# Side-chain replacements in a minibinder against N-(5'-phosphoribosyl)anthranilate isomerase

The target was N-(5'-phosphoribosyl)anthranilate isomerase from Alphaproteobacteria, or possibly one domain of it.

Target sequence: MDMQHNFTRTSAHWLDRIFSAKAVAKGAIVRRSVGWVEKEIGRDRLIAEVKRRRFHMVESGGQFVIFCHRGLMRVVV

Starting binder sequence: MSEEEYAKELKKELREQFIRVWNADPGESNEAIKIPMSGERALLTVKTVIELLEEMIPETKDKGFKEFMKVVLGYYRAVLKALEQ

Modelled complex:
């Protein structure tokens, strides 16, 4: 019970750091290891947050690459 | 600043940022590549990113770094196509 709540709070912390207002405001490109994300955040939670923010994400070569840009590319990629 | 000077300075800064982001810890590090997409120079910025990546990819021996840059290149080529419509 406490471990699940701690995991959830830890995931929210890391998501907040990844998507800090400073990075998002400049159309940033963010790279994260798939293995690290699966361990510390959860794949589905990251995907849900990327979708909620209307950003784009690609998984390639063991990396997640996130384009913090809501504009012209949301529909295409 | 002229368009040529802007593009040259932007390439210099972004080259450093791509290298820094690739070399950073992909877990805990908060490094990011910052693309200035605001303002009237968005089209020039997108073209400059594409040109830089077309230069860096053949120079780069690390397969992982190449793959990362190719993902970004593909994204910005699609952005360029959308902007030119």
């Amino acid at each position: 019970m406490d471990m699940q709540h701690n995991f959830t709070r830890t995931s929210a912390h890391w998501l907040d750091r990844i998507f800090s207002a400073k990075a998002v405001a400049k159309g940033a490109i963010v790279r994260r290891s798939v293995g690290w994300v699966e361990k510390e955040i959860g794949r589905d939670r990251l995907i849900a947050e990327v979708k909620r923010r209307r950003f784009h994400m690609v998984e390639s070569g063991g990396q997640f690459v996130i384009f913090c840009h809501r504009g012209l590319m949301r529909v295409v990629v | 600043m002229s368009e040529e000077e802007y593009a040259k300075e932007l390439k210099k800064e972004l080259r450093e940022q791509f290298i820094r982001v690739w070399n950073a810890d992909p877990g805990e590090s908060n490094e990011a590549i910052k693309i200035p997409m605001s303002g009237e120079r968005a089209l020039l910025t997108v073209k400059t990113v594409i040109e830089l990546l077309e230069e860096m990819i053949p120079e780069t021996k690390d397969k992982g770094f190449k793959e990362f840059m190719k993902v970004v290149l593909g994204y910005y080529r699609a952005v360029l196509k959308a902007l030119e419509q």

All structures and outcomes described here were predicted by computation, and none was measured in an experiment.

1. The first variant combined Asn30→Ser and Glu31→Arg in a binder loop. Asn30 had hydrogen-bonded to target Arg32, which Glu31 only grazed. In the prediction, the variant looked like a worse binder than the starting design, which remained the current lead. Ser30 lost the hydrogen bond, although binder Arg31 gained one through its backbone, and binder Pro26 lost contact with target Ser33. The lost contacts or the positive charge near target arginines may have been responsible, but the two replacements could not be judged separately.

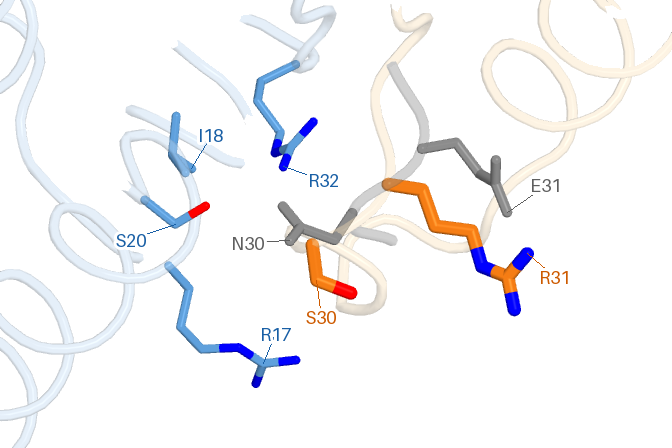
Asn30→Ser and Glu31→Arg near target Arg17 and Arg32, with old side chains in gray, new ones in orange and target residues in blue. These views use one predicted model apiece and draw its polar contacts as dashes; the text goes by what most predictions agree on, which may be fewer bonds.

2. Ile33→Leu was paired with Val72→Trp. Binder Ile33, in the loop, had packed against target Ile29 and shared a backbone hydrogen bond with it, while Val72, in helix 3, had rested on target Ile29 and Phe67. Predicted affinity fell sharply relative to the current lead, and no reliable bound structure emerged. Tryptophan may have been too large for the space valine filled, though the change in branching at position 33 could also have mattered.

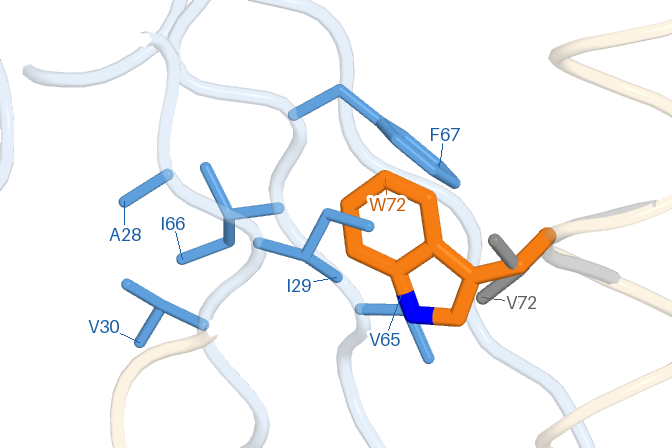
Val72→Trp near target Ile29, Val65 and Phe67, with the variant laid onto the earlier design's pose.

3. Ile33→Thr changed only the binder residue that lay against target Ile29 and bonded to its backbone. Modelled binding deteriorated after this replacement. Threonine kept the backbone bond and added a side-chain hydrogen bond to the backbone of Ile29, but it no longer packed against that residue. Binder Pro26 and Glu28 also lost contacts. The new polar bond apparently could not make up for the missing hydrophobic surface.

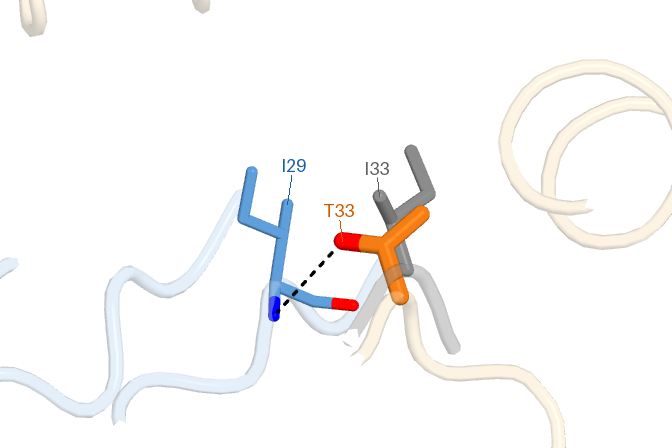
Ile33→Thr beside target Ile29.

4. Ala32→Gln and Tyr75→Glu were made together. Binder Ala32 had lightly brushed target Ala28, Ile29 and Val30, and Tyr75, in helix 3, had lain against target His56 and Phe67. The pair was predicted to weaken binding greatly, and the binder could not be placed with confidence. Exchanging an aromatic ring for a charge beside Phe67 was a plausible cause, although Gln32 might have contributed.

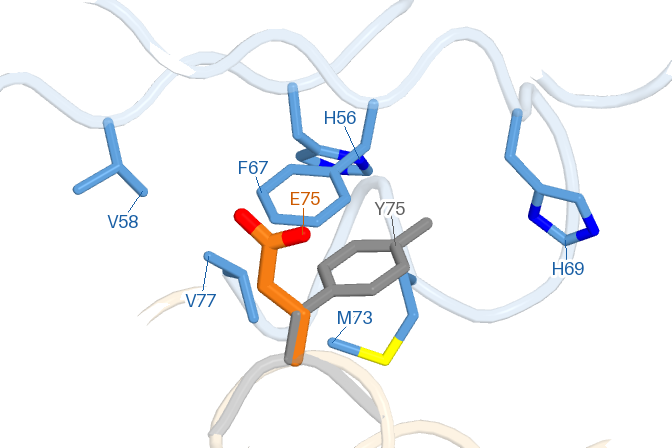
Tyr75→Glu near target His56, Phe67 and His69, with the variant superimposed on the earlier design's pose.

5. Ile33→Glu put an acidic side chain where the binder had packed on target Ile29. In terms of predicted binding, this was a large step backward from the current lead, with no dependable pose. A carboxylate is costly to strip of water, and a hydrophobic neighbor offers nothing in return. Together with the threonine result, this suggested that position 33 needed a nonpolar side chain.

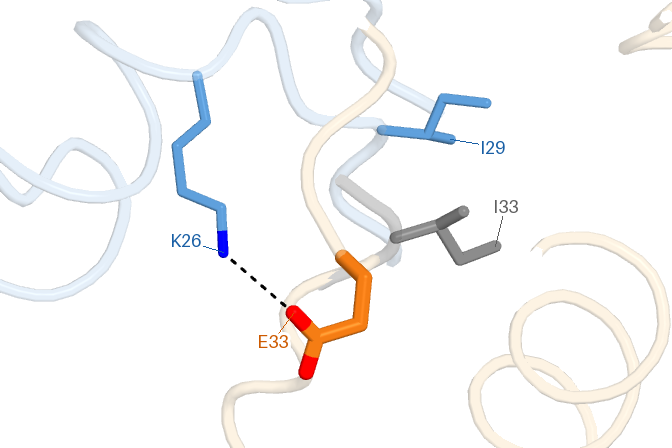
Ile33→Glu near target Lys26 and Ile29.

6. Phe68→Ile and Ala78→Arg both fell in the binder's helix 3. Phe68 had packed against target Arg31 and Val65, and Ala78 against target Met73. The modelled variant looked like a poorer binder than the current lead. Ile68 touched target Ser60, Gln63 and Val65 but no longer Arg31, and Arg78 found no stable partner. Binder Val71 and Val72 also lost some packing. The helix probably sat less snugly, though either replacement could have caused that.

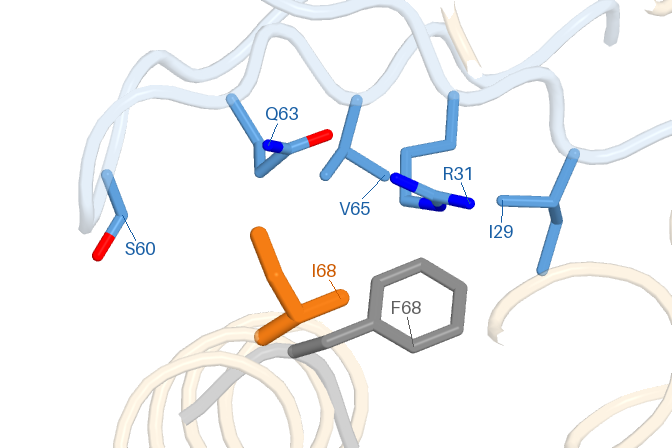
Phe68→Ile among target Arg31, Ser60, Gln63 and Val65.

7. Ala32→Met lengthened a binder side chain that had only skimmed target Ala28, Ile29 and Val30. Computed affinity stayed about level, and the replacement was not kept. Methionine packed against target Ala23 and Ala28, so there was apparently room for a flexible, unbranched chain. An added contact did not necessarily bring a predicted gain.

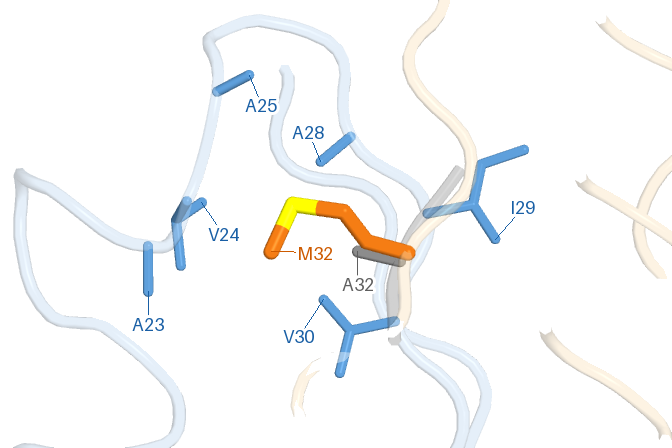
Ala32→Met near target Ala23, Ala28, Ile29 and Val30.

8. Tyr75→Asp removed the binder ring that had rested on target His56 and Phe67. Predicted binding deteriorated severely, and no trustworthy complex was obtained. Aspartate is short, charged and poorly suited to a helix, and it could hardly have covered the same surface. This single replacement supported the idea that losing the tyrosine had also hurt variant 4.

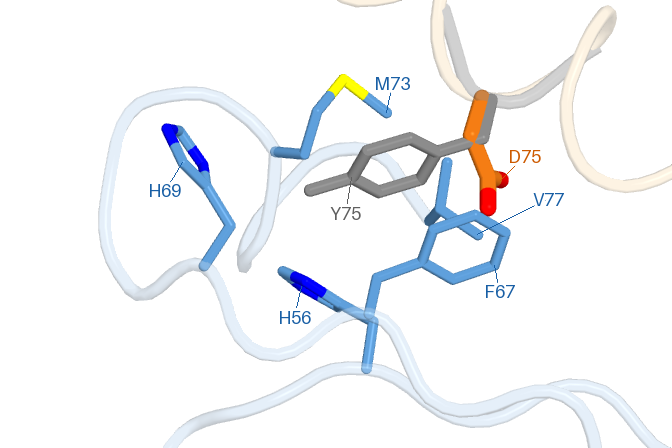
Tyr75→Asp near target His56, Phe67 and Met73, with the variant laid onto the earlier design's pose.

9. Ser38→Glu altered a binder loop residue that had made no consistent contact with the target. The replacement was predicted to strengthen binding, and the variant became the current lead. Glu38 came just within reach of target Lys26. Attraction between the opposite charges may have helped, but so faint a contact did not fully explain the gain.

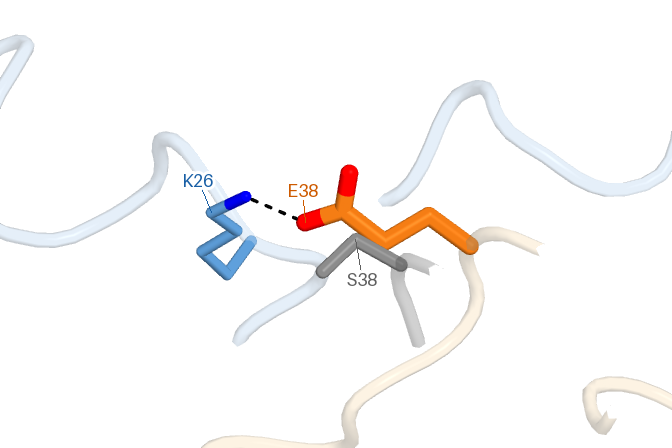
Ser38→Glu near target Lys26.

10. Lys34→Tyr replaced a binder loop lysine that had grazed target Lys22 and Ala28. In terms of computed binding, it was an improvement over the current lead, and it was carried forward alongside Glu38. Tyr34 packed against target Lys22, Lys26 and Ala28, while a few contacts elsewhere came and went. The likely benefit was twofold: a positive charge was removed from beside target lysines, and a ring could lie along the nonpolar stems of their side chains.

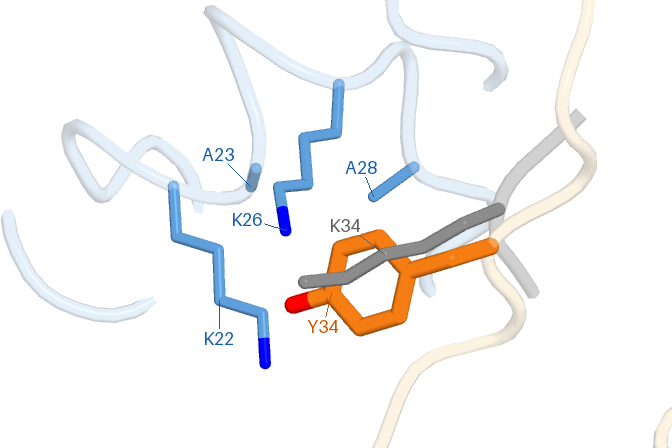
Lys34→Tyr among target Lys22, Ala23, Lys26 and Ala28.

11. Val71→Lys changed a residue of the binder's helix 3 that had nestled against target Val58, Val65 and Phe67. By prediction, the variant looked like a far worse binder than the current lead, and its position on the target was uncertain. Those target residues formed a hydrophobic patch on the strands, where a long, charged side chain would probably have been both crowded and cut off from water.

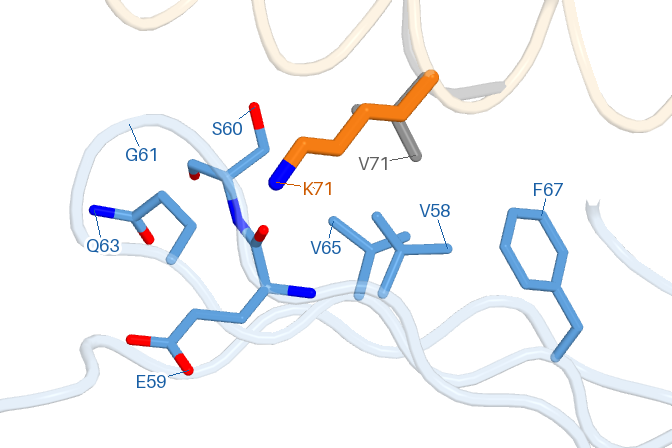
Val71→Lys near target Val58, Val65 and Phe67, with the variant overlaid on the earlier design's pose.

12. Glu28→Lys reversed the charge of a binder loop residue that had packed on target Trp14 and hydrogen-bonded through its backbone to target Arg17. Expected affinity stayed roughly level, so Glu28 was retained. Lysine lost the Trp14 contact but preserved the bond to Arg17, and other contacts shifted in both directions. The backbone seemed to matter more here than the side chain, which would explain why the reversal was tolerated.

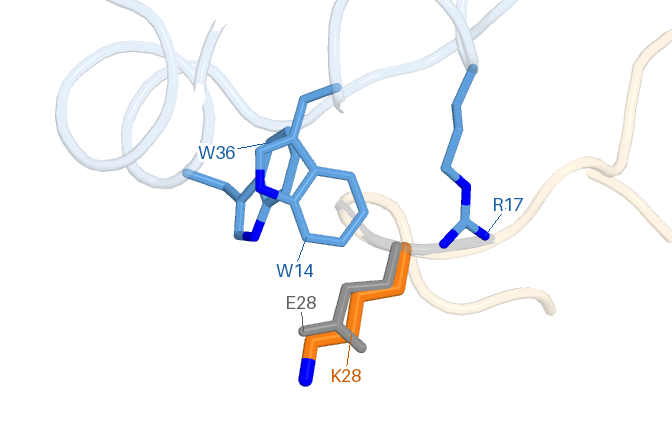
Glu28→Lys near target Trp14, Arg17 and Trp36.

13. Phe68→His exchanged one ring for another where the binder had packed against target Arg31 and Val65. Modelled binding deteriorated markedly, leaving no credible bound arrangement. Histidine is smaller and much more polar than phenylalanine. The isoleucine-containing variant 6 had at least kept a pose, so hydrophobic character appeared to count for more than simply having a ring.

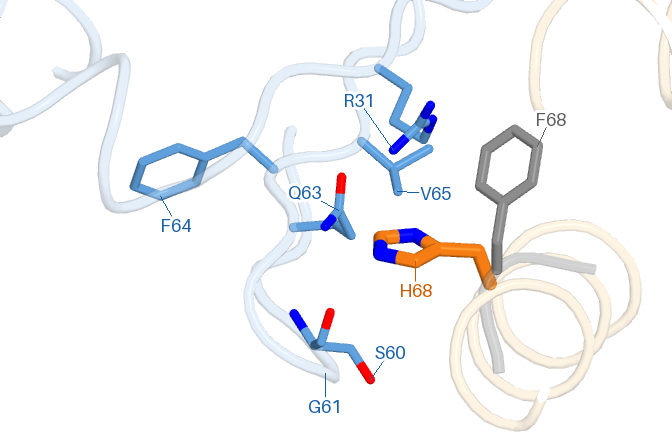
Phe68→His near target Arg31, Gln63 and Val65, with the variant laid onto the earlier design's pose.

14. Val72→Tyr enlarged the binder side chain that had sat against target Ile29 and Phe67. This was predicted to weaken binding drastically, and the complex could not be modelled with confidence. Both this variant and the tryptophan-containing variant 2 placed a large ring here, which suggested that the space between helix and target accommodated only a compact residue.

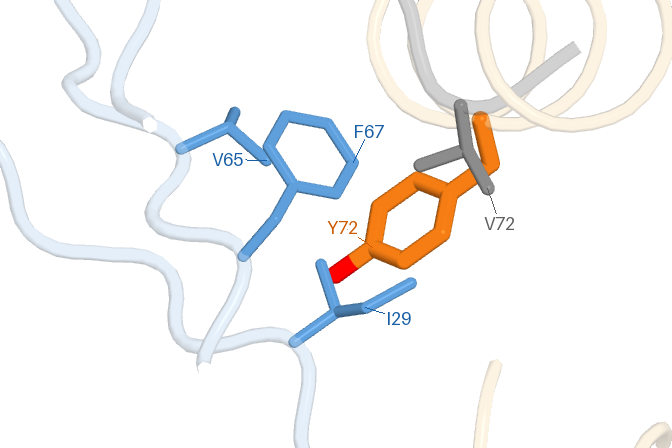
Val72→Tyr beside target Ile29, Val65 and Phe67.

15. Ala32→Val introduced a branched side chain where the binder had made only slight contact with target Ala28, Ile29 and Val30. In terms of predicted binding, it was a long step backward from the current lead. Val32 packed on target Ala28, and binder Ile35 and Tyr76 regained packing, so the contacts did not explain the loss. Since methionine had been tolerated in an earlier lead, branching close to the backbone may have strained the loop.

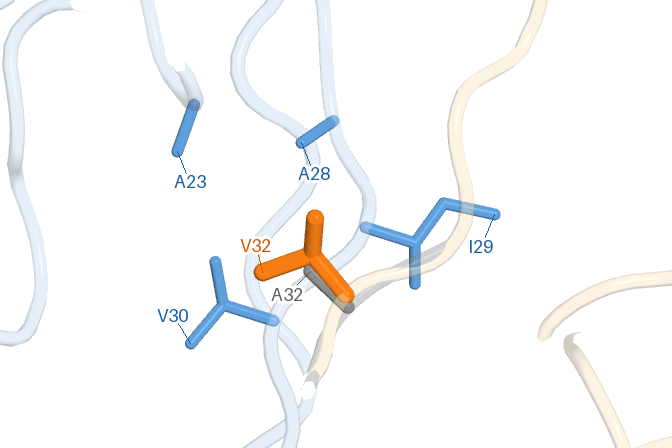
Ala32→Val near target Ala23, Ala28, Ile29 and Val30.

16. Glu9→Arg reversed a charge in the binder's helix 1, at a position with no lasting target contact. The modelled variant looked like neither a better nor a worse binder than the current lead, and it was not adopted. Arg9 made no steady contact either, and was presumably too far from the interface to matter.

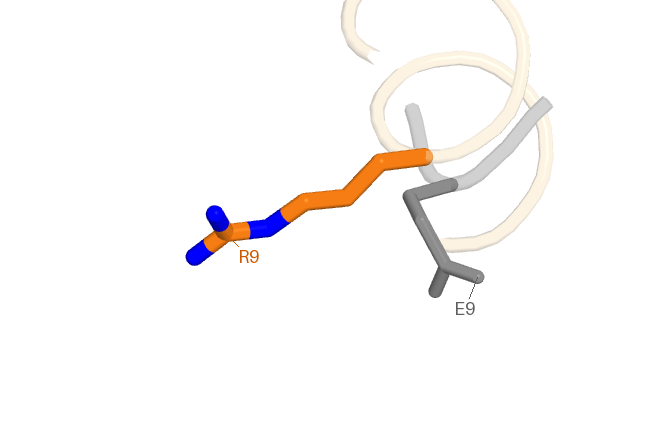
Glu9→Arg, with no target residue close enough to be drawn.

17. Pro26→Leu was combined with Tyr34→Gln. Binder Pro26 had packed on target Ser33 and shared a backbone hydrogen bond with it, and Tyr34 had lain against target Lys22, Lys26 and Ala28. Predicted affinity fell steeply relative to the current lead. Leu26 packed on target Arg31, Arg32 and Ser33 but lacked the backbone bond, and Gln34 barely reached the tyrosine's former partners. Binder Ala24 also lost its bond to target Arg31. A loop loosened without proline, the missing tyrosine ring, or both could have accounted for the drop.

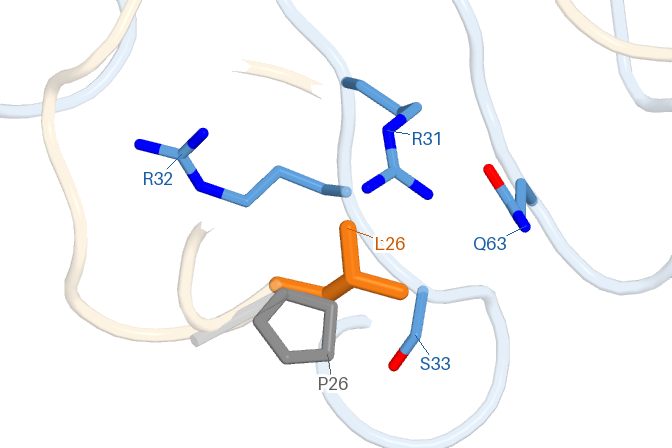
Pro26→Leu beside target Arg31, Arg32 and Ser33.

18. Ile35→Val in the binder loop was paired with Ala82→Arg in helix 3. In the current lead, Ile35 had only just touched target Ile29, and Ala82 had brushed target Leu72. Computed binding improved, and the variant became the current lead with both replacements. Val35 packed on target Ile29 and formed a backbone hydrogen bond with target Gly27, while Arg82 lay against target Met73. Binder Tyr76 gained packing on target Phe67 and His69 and a hydrogen bond to the latter, though a few other contacts lapsed. The smaller valine may have let the loop settle closer, and arginine's long stem may have covered the methionine, but neither was tested alone.

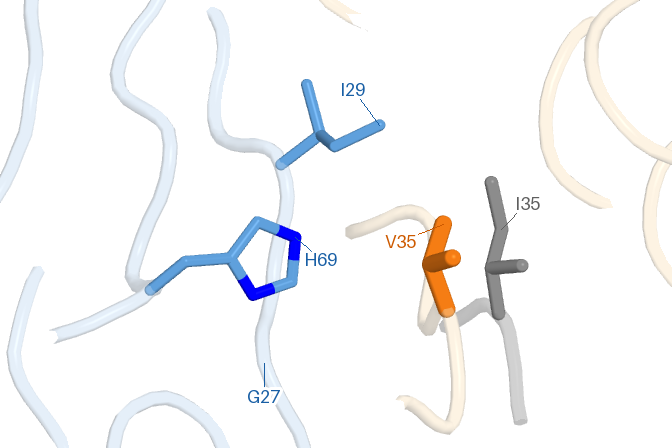
Ile35→Val near target Gly27, Ile29 and His69.

19. Ile33→Trp was made together with Tyr76→Ser. Binder Ile33 had held its packing and backbone bond with target Ile29, while Tyr76 had packed against target Ile29, Phe67 and His69 and hydrogen-bonded to His69. The pair was predicted to weaken binding profoundly, gave no reliable pose and was not kept. Tryptophan may have crowded the loop, and serine may have left a gap beside the same hydrophobic surface, but their effects could not be separated.

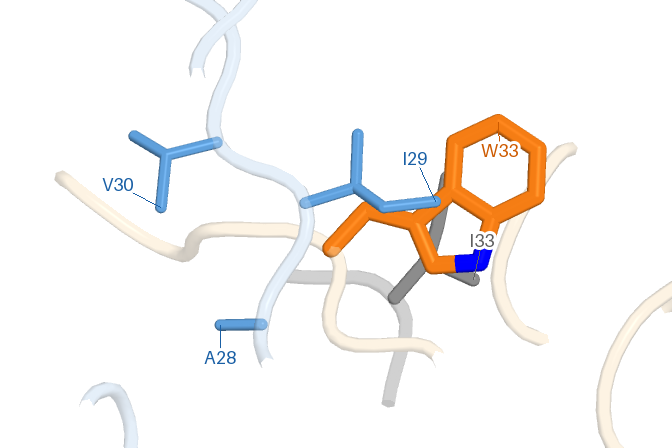
Ile33→Trp near target Ala28, Ile29 and Val30, with the variant superimposed on the earlier design's pose.

The best design overall was variant 18, which carried Lys34→Tyr, Ile35→Val, Ser38→Glu and Ala82→Arg. It was predicted to bind far better than the starting design, and its interface was modelled with confidence.

Final binder sequence: MSEEEYAKELKKELREQFIRVWNADPGESNEAIYVPMEGERALLTVKTVIELLEEMIPETKDKGFKEFMKVVLGYYRAVLKRLEQ

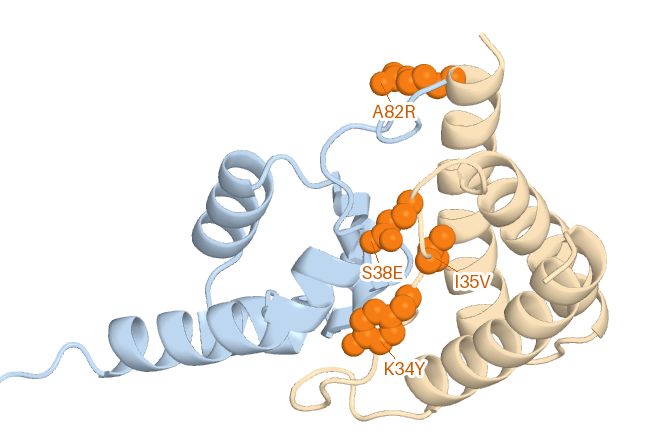
The final complex, with the target in pale blue, the binder in pale orange and the side chains that differ from the start as orange spheres.

Taken together, the predictions favored a binder that covered the hydrophobic surface of target Ile29, Val58, Val65 and Phe67 with closely fitted side chains. On the binder's helix 3, that meant phenylalanine at 68, compact valines at 71 and 72, and tyrosine at 75. Tyr76 and Arg82 extended the contact to target His69 and Met73, although their individual contributions were not isolated.

The binder loop and the end of helix 1 supplied backbone hydrogen bonds to target Arg17, Gly27, Ile29, Arg31, Arg32 and Ser33. Along this stretch, the predictions favored isoleucine at 33 against target Ile29, and tyrosine at 34 and glutamate at 38 near the target's lysines. The best design also held Pro26, Asn30 and Val35, which were examined only in paired replacements. Binder positions 9 and 28 tolerated charge reversal, and position 32 accepted alanine or methionine.

The predictions disfavored charged or more polar replacements at binder positions 33, 68, 71 and 75, a bulky ring at 72, and the branched valine at 32.